Student: The target is antibiotic biosynthesis monooxygenase from a Polyangiaceae bacterium: MIEIQVVAKFAIKDGNLDEFKRVANEAMAIVREKEAGTLAYDWYFDDENTTCVVIQRYSSPAALLHHIRHVSGHLAELSKLASRSIEVYGIIPPELAEIIAPFGAKIFVPQLWLERQAV

The starting design is a 63-residue minibinder: SSKRFPLLNYFSKDEAREMLENLAKYIDLNIELYKEDGDEKFRIWAKQAIIVYASTLETLQSR

Structure prediction before any mutation:
Amino acid sequence: MIEIQVVAKFAIKDGNLDEFKRVANEAMAIVREKEAGTLAYDWYFDDENTTCVVIQRYSSPAALLHHIRHVSGHLAELSKLASRSIEVYGIIPPELAEIIAPFGAKIFVPQLWLERQAV
Amino acid sequence: SSKRFPLLNYFSKDEAREMLENLAKYIDLNIELYKEDGDEKFRIWAKQAIIVYASTLETLQSR
Repeated sequence: MIEIQVVAKFAIKDGNLDEFKRVANEAMAIVREKEAGTLAYDWYFDDENTTCVVIQRYSSPAALLHHIRHVSGHLAELSKLASRSIEVYGIIPPELAEIIAPFGAKIFVPQLWLERQAV
Repeated sequence: SSKRFPLLNYFSKDEAREMLENLAKYIDLNIELYKEDGDEKFRIWAKQAIIVYASTLETLQSR
């Protein structure tokens, strides 16, 4: 099954950094404990701690659904603390696209990609 | 609503119930944000999440 990549970007509202980090750490703890199918869940902050970008990789669309099951409440909390956008990259079955639509994700379908043989 | 909701192809019944609980929180918080902010995206996200919630619940009860 083709992996799914997700990029979430947050513009953190003034005064909300500490609470934003607390919620992010809760979500990370859940991913570490429960989500073998989440292959990357990497949180990056700019120098001023005003923008956060989360680079995510899931082994399958099912792995993405399991992540949503675990942390959709956390995403709602983050939406109180920051404005955000979410982009999803990969082939998403139409029925799953309906399930992720509430999160405002824009879906990009692959056309060209690089594959290399591991040596 | 459709009787063939695909969520149970991916989740056990207990997992689907957990998703319902977290979707309910997501719905409530987006309704709160809409009431505070007035931004239509929060209303739209809550509405879409309600549709997913209702479809999931209906599927669980059809068994």

Where do they meet?

Tutor: Mostly along target helices. The binder's first helix lies by target L65, E95 and L96, its second runs from target R69 to K80, and its third covers target I99 and P102. These complexes are computer models, and every binding outcome is a prediction drawn from them. Each mutant is compared with the parent, the best design so far.

Student: What about changing the binder's K to A at position 25 and L to F at position 33?

Tutor: In helix 2, K25 has no steady contact, while L33 rests on target S79 and K80. The pair is predicted to weaken binding. A25 makes no lasting contact either, F33 lies on target A76 and K80, and binder Y26 loses its hydrogen bond to target R84. The bulkier ring may shift the helix, a cost that new salt bridges to K80 apparently don't repay.

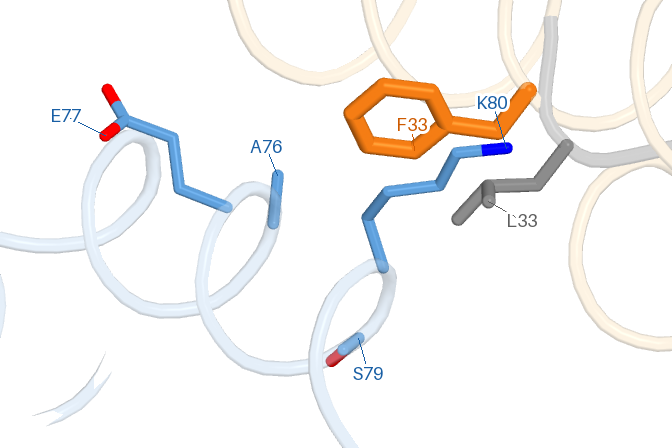
L to F at position 33 beside target A76, S79 and K80, with the old side chain gray, the new one orange and target residues blue. The close-ups each come from a single predicted structure, whose polar contacts are dashed; the description keeps to bonds found in a majority of the models.

Student: And E to Y at position 15 with Y to F at position 26?

Tutor: E15, in helix 2, forms a salt bridge with target R69. Y26 packs against target L75, A76, P102 and F103, and hydrogen-bonds to R84 and the P102 backbone. Binding is predicted to weaken greatly, and no reliable pose emerges. Removing both a charge and a hydroxyl could undo those polar links, though either might matter more.

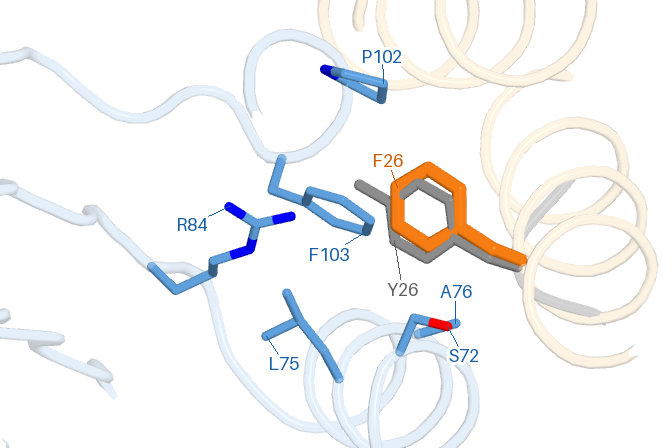
Y to F at position 26, overlaid on the parent's pose near target L75, R84 and P102.

Student: How about L to F at position 7 and Y to L at position 26?

Tutor: L7, in helix 1, only grazes target I99, whereas Y26 has its broad, hydrogen-bonded seat. This mutant is predicted to weaken binding sharply. L26 keeps only target P102 and F103, without hydrogen bonds. F7 reaches target L65, P93, E95 and L96, but binder Y10 loses its packing there. Either the loss of Y26 or competition between the rings could be responsible.

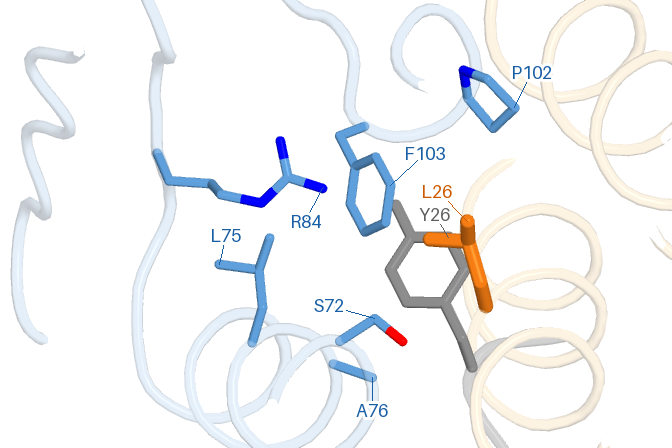
Y to L at position 26, with target L75, R84, P102 and F103.

Student: What does Q to K at position 48 do?

Tutor: Q48, in helix 3, lies against target A101 and P102. The change is predicted to strengthen binding, so this mutant becomes the parent. K48 touches the same residues, leaving the gain unexplained by contacts.

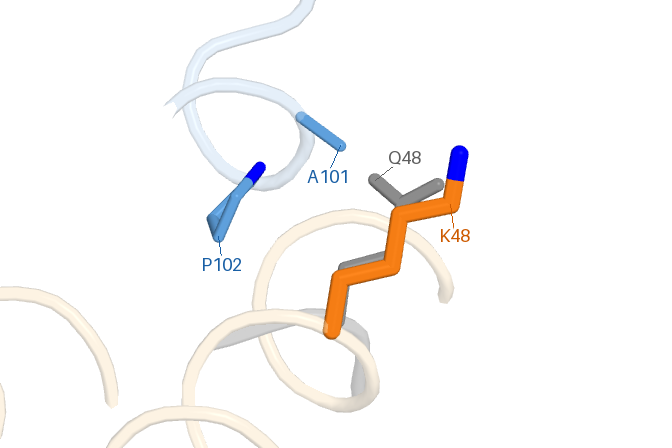
Q to K at position 48, beside target A101 and P102.

Student: Then L to M at position 7 and Y to G at position 10?

Tutor: L7 just brushes target I99, and Y10, also in helix 1, covers target A62, L65 and L96. Together the changes are predicted to strengthen binding greatly, and both carry forward. G10 makes no steady contact, but M7 packs on target P61, L65 and E95, and its backbone hydrogen-bonds to E95. Binder L8 reaches L65 too, while binder R4 and F5 engage target E98. Removing the ring may let this end of the binder settle closer, though the credit belongs to the pair.

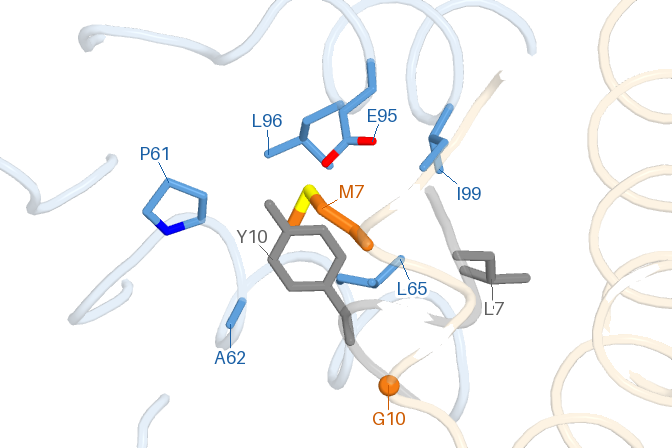
L to M at position 7 and Y to G at position 10, with target P61, L65, E95 and L96.

Student: What happens with F to Y at position 11 and L to K at position 23?

Tutor: F11, in the loop after helix 1, sits on target L65 and R69. L23, in helix 2, hardly reaches target S72 and F103. The prediction is for much weaker binding, with no dependable placement. Both changes add polarity, and burying a hydroxyl or a charge could be costly.

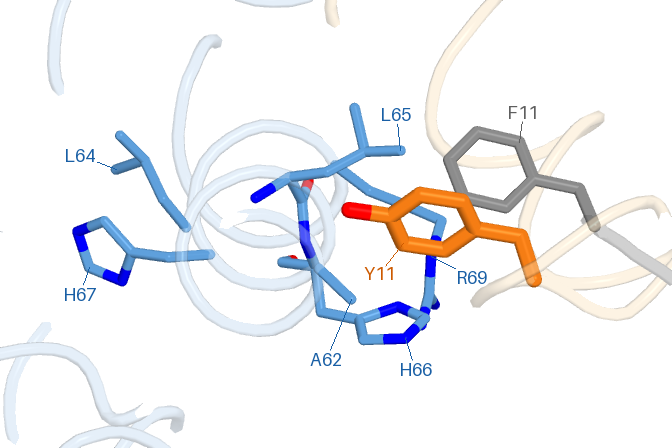
F to Y at position 11, overlaid on the parent's pose near target L65, H66 and R69.

Student: Suppose we combine E to Y at position 15 with L to H at position 29?

Tutor: E15 pairs with target R69, and L29, in helix 2, contacts target A76, S79 and K80. These changes are predicted to weaken binding severely, and the complex has no trustworthy pose. Tyrosine cannot keep the salt bridge and histidine may fit poorly, but their effects can't be separated.

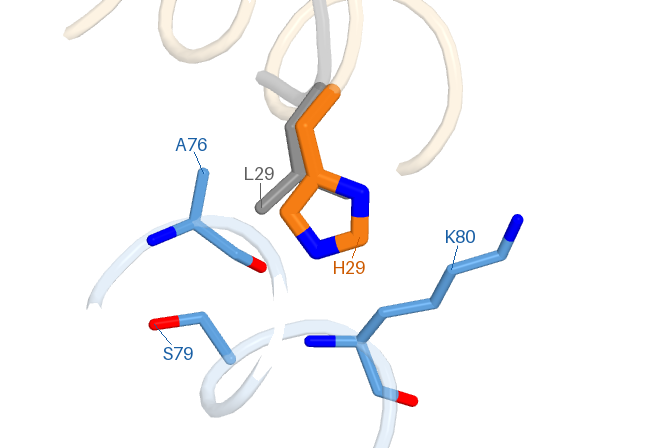
L to H at position 29, overlaid on the parent's pose by target A76, S79 and K80.

Student: And F to E at position 11 with Y to W at position 26?

Tutor: F11 covers target L65 and R69, while Y26 links target R84 and P102. Predicted binding weakens a great deal. E11 leaves L65 and forms a salt bridge with R69, while binder E15 and E18 lose theirs, so the new acid may merely compete. W26 packs broadly and keeps the bond to the P102 backbone, but loses the one to R84. Like phenylalanine and leucine, it lacks the hydroxyl that bond probably needs.

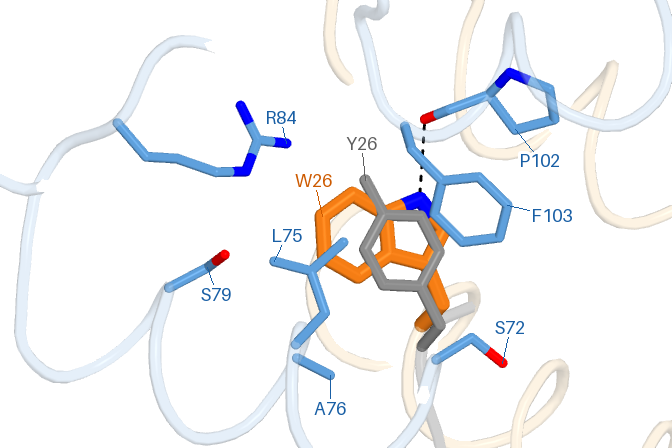
Y to W at position 26, with target L75, S79, R84, P102 and F103.

Student: What about F to N at position 11 and E to D at position 15?

Tutor: Both old residues touch target R69, and F11 also meets target L65. The mutant is predicted to weaken binding markedly, leaving the binder's position uncertain. Asparagine gives up a hydrophobic surface, and aspartate, though still negative, may be too short for the salt bridge.

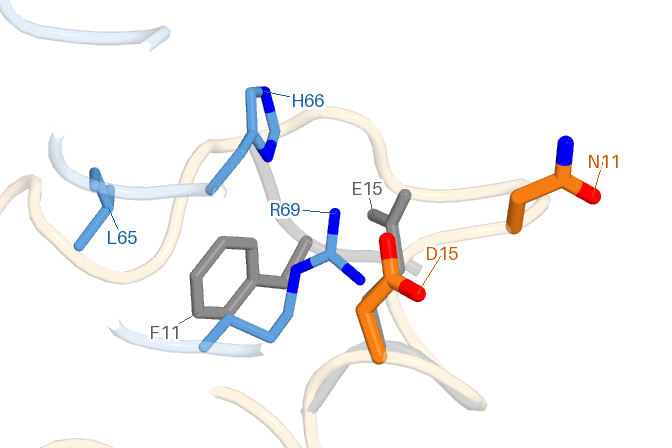
F to N at position 11 and E to D at position 15, overlaid on the parent's pose near target L65 and R69.

Student: How do M to R at position 7 and K to A at position 48 fare?

Tutor: M7 nestles against target P61, L65 and E95, and K48 against target A101 and P102. Binding is predicted to weaken drastically, and no convincing arrangement appears. Arginine brings a charge to a largely nonpolar patch, while alanine offers less surface for packing. Either could contribute.

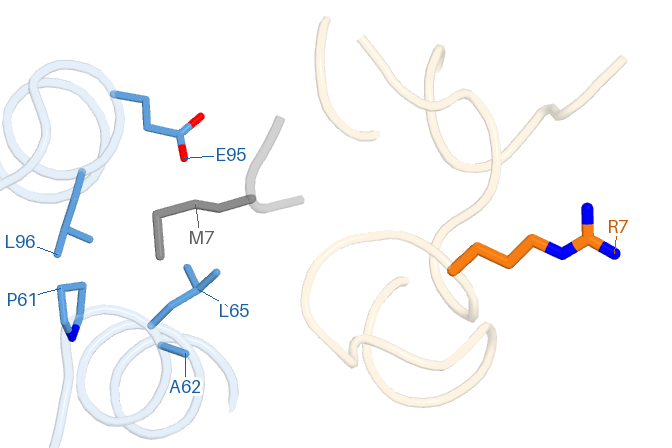
M to R at position 7, overlaid on the parent's pose by target P61, L65 and E95.

Student: And F to L at position 11 with L to A at position 29?

Tutor: F11 rests on target L65 and R69, and L29 on target A76, S79 and K80. The pair is predicted to strengthen binding, giving a new parent. L11 only skims target H66 and R69, and A29 keeps just A76. Meanwhile binder M7 gains target I99, binder L33 regains S79, and binder M19 trades target I68 for L65. Smaller nonpolar side chains may let their neighbours seat better.

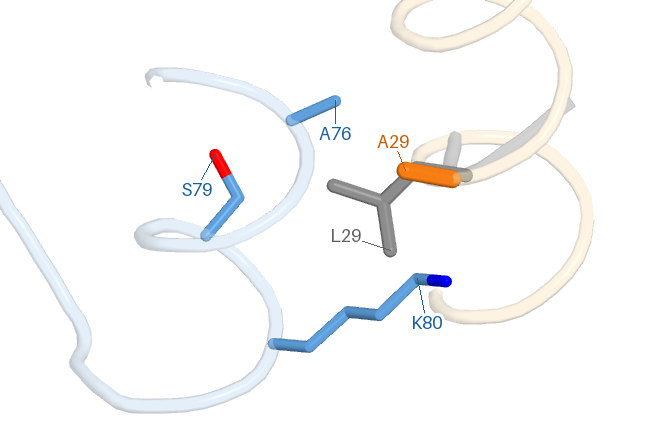
L to A at position 29, with target A76, S79 and K80.

Student: What about M to R at position 7 alone?

Tutor: M7 now touches target P61, L65, E95, L96 and I99, with its backbone bonded to E95. This single change is predicted to weaken binding greatly. R7 holds no steady contact, and binder F5 and L8 come off E95 and L65, respectively. The patch seems to need a hydrophobic side chain, despite the acidic E95 nearby.

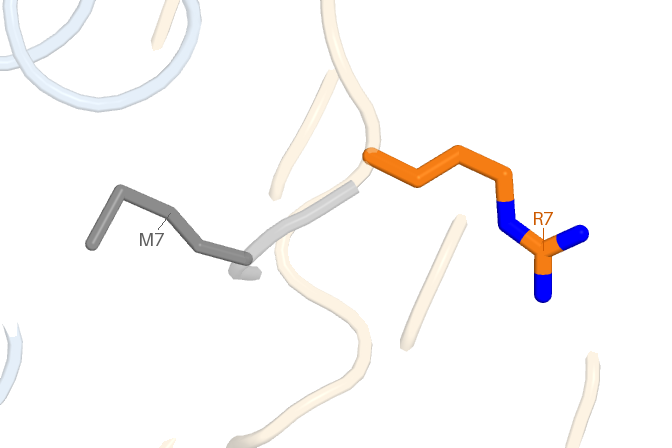
M to R at position 7, with the parent overlaid on the mutant's pose and no target residue near enough to draw.

Student: And A to Y at position 49?

Tutor: A49, in helix 3, sits against target P102. Here binding is predicted to weaken by a wide margin. Y49 packs on target I99, P102 and F103 and hydrogen-bonds to the I99 backbone, but binder M7 and L8 lose I99, and binder M19 loses target L65. The ring probably acts as a wedge, gaining local contacts while disturbing others.

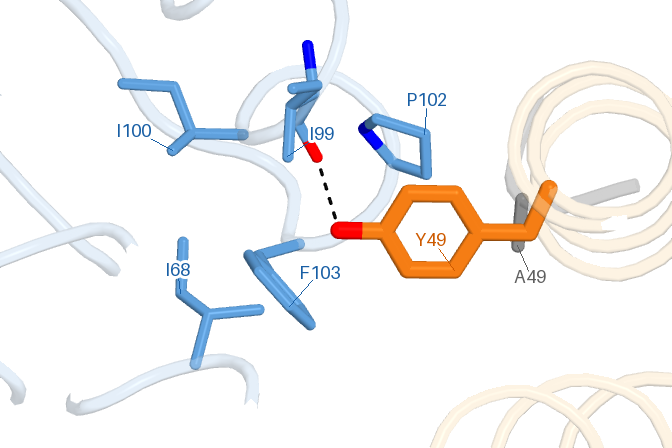
A to Y at position 49, with target I99, P102 and F103.

Student: What comes of M to L at position 7 and K to Q at position 48?

Tutor: M7 spans the target patch from P61 to I99, and K48 lies on target A101 and P102. Predicted binding is about unchanged, so the parent stays. L7 packs on target P61, A62 and L65 and retains the backbone bond to E95, while Q48 keeps lysine's partners. Both are the starting residues, which suggests that the earlier large gain owed much to glycine at position 10.

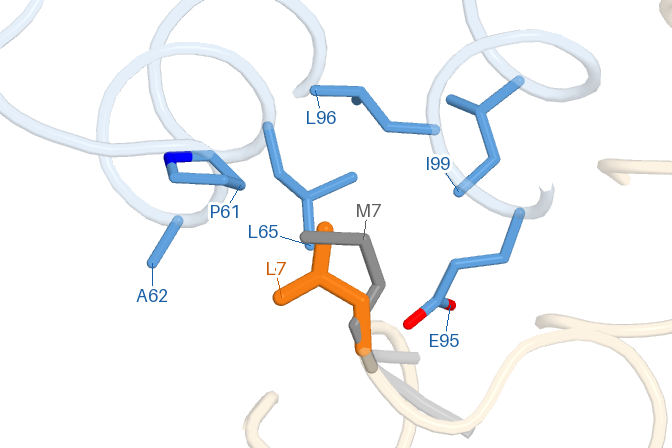
M to L at position 7, with target P61, A62, L65 and E95.

Student: How about E to N at position 18?

Tutor: E18, in helix 2, makes salt bridges with target K34 and R69. Binding is predicted to stay much the same, and the change isn't kept. N18 still packs on R69 and hydrogen-bonds to it. With binder E15 also available to R69, this charge appears dispensable.

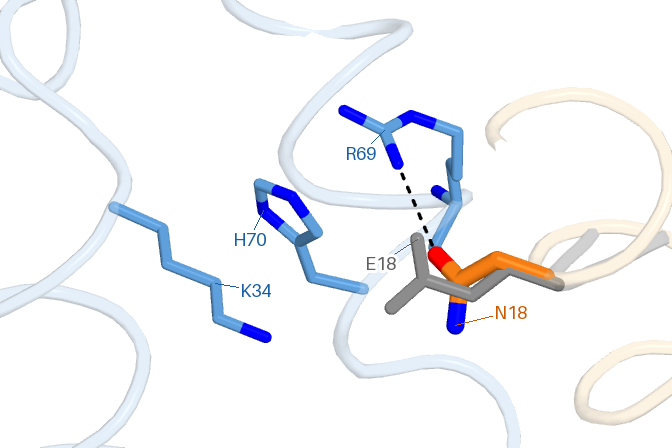
E to N at position 18, with target K34, R69 and H70.

Student: And M to L at position 19 with A to S at position 49?

Tutor: M19, in helix 2, packs against target L65 and R69, and A49 against target P102. The predicted effect on binding is negligible, and the parent stands. L19 lies on target I68 and R69, while S49 barely meets P102. Both probably pass because they stay close to the original size.

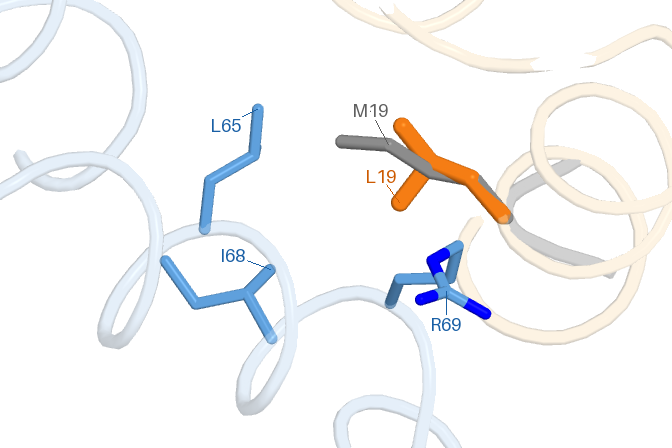
M to L at position 19, with target L65, I68 and R69.

Student: Which design is best overall?

Tutor: The one carrying M7, G10, L11, A29 and K48. Its modelled interface is confident, and it is predicted to strengthen binding greatly over the start. Its sequence is: SSKRFPMLNGLSKDEAREMLENLAKYIDANIELYKEDGDEKFRIWAKKAIIVYASTLETLQSR

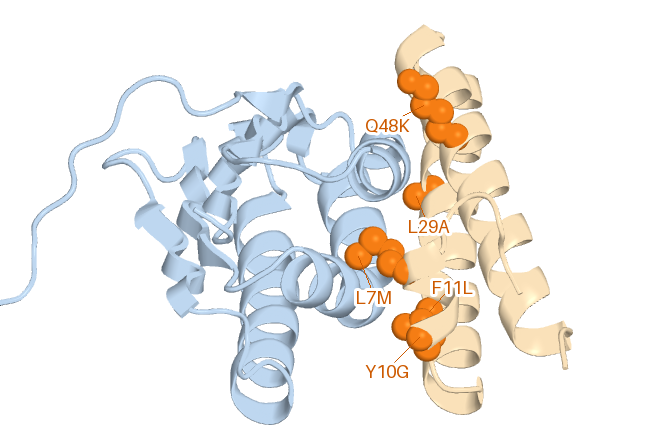
The final complex, with the target pale blue, the binder pale orange and side chains that differ from the start as orange spheres.

Student: So what does this target want from a binder?

Tutor: The predictions favor methionine or leucine at binder position 7, on the patch around target L65, with binder F5 and L8 alongside and glycine at 10. They favor keeping E15 against target R69 and Y26 between target R84 and P102, although both were only replaced alongside other changes. Binder W45, K48, A49 and V52 complete the cover over target I99 to P102. Modest nonpolar residues suit binder positions 11, 19 and 29, while 18 tolerates a neutral polar one.

They disfavor arginine at 7, a large ring at 49 and, less certainly, polar residues at 11. Above all, they discourage adding bulk that wins local contacts but unseats the rest of the binder.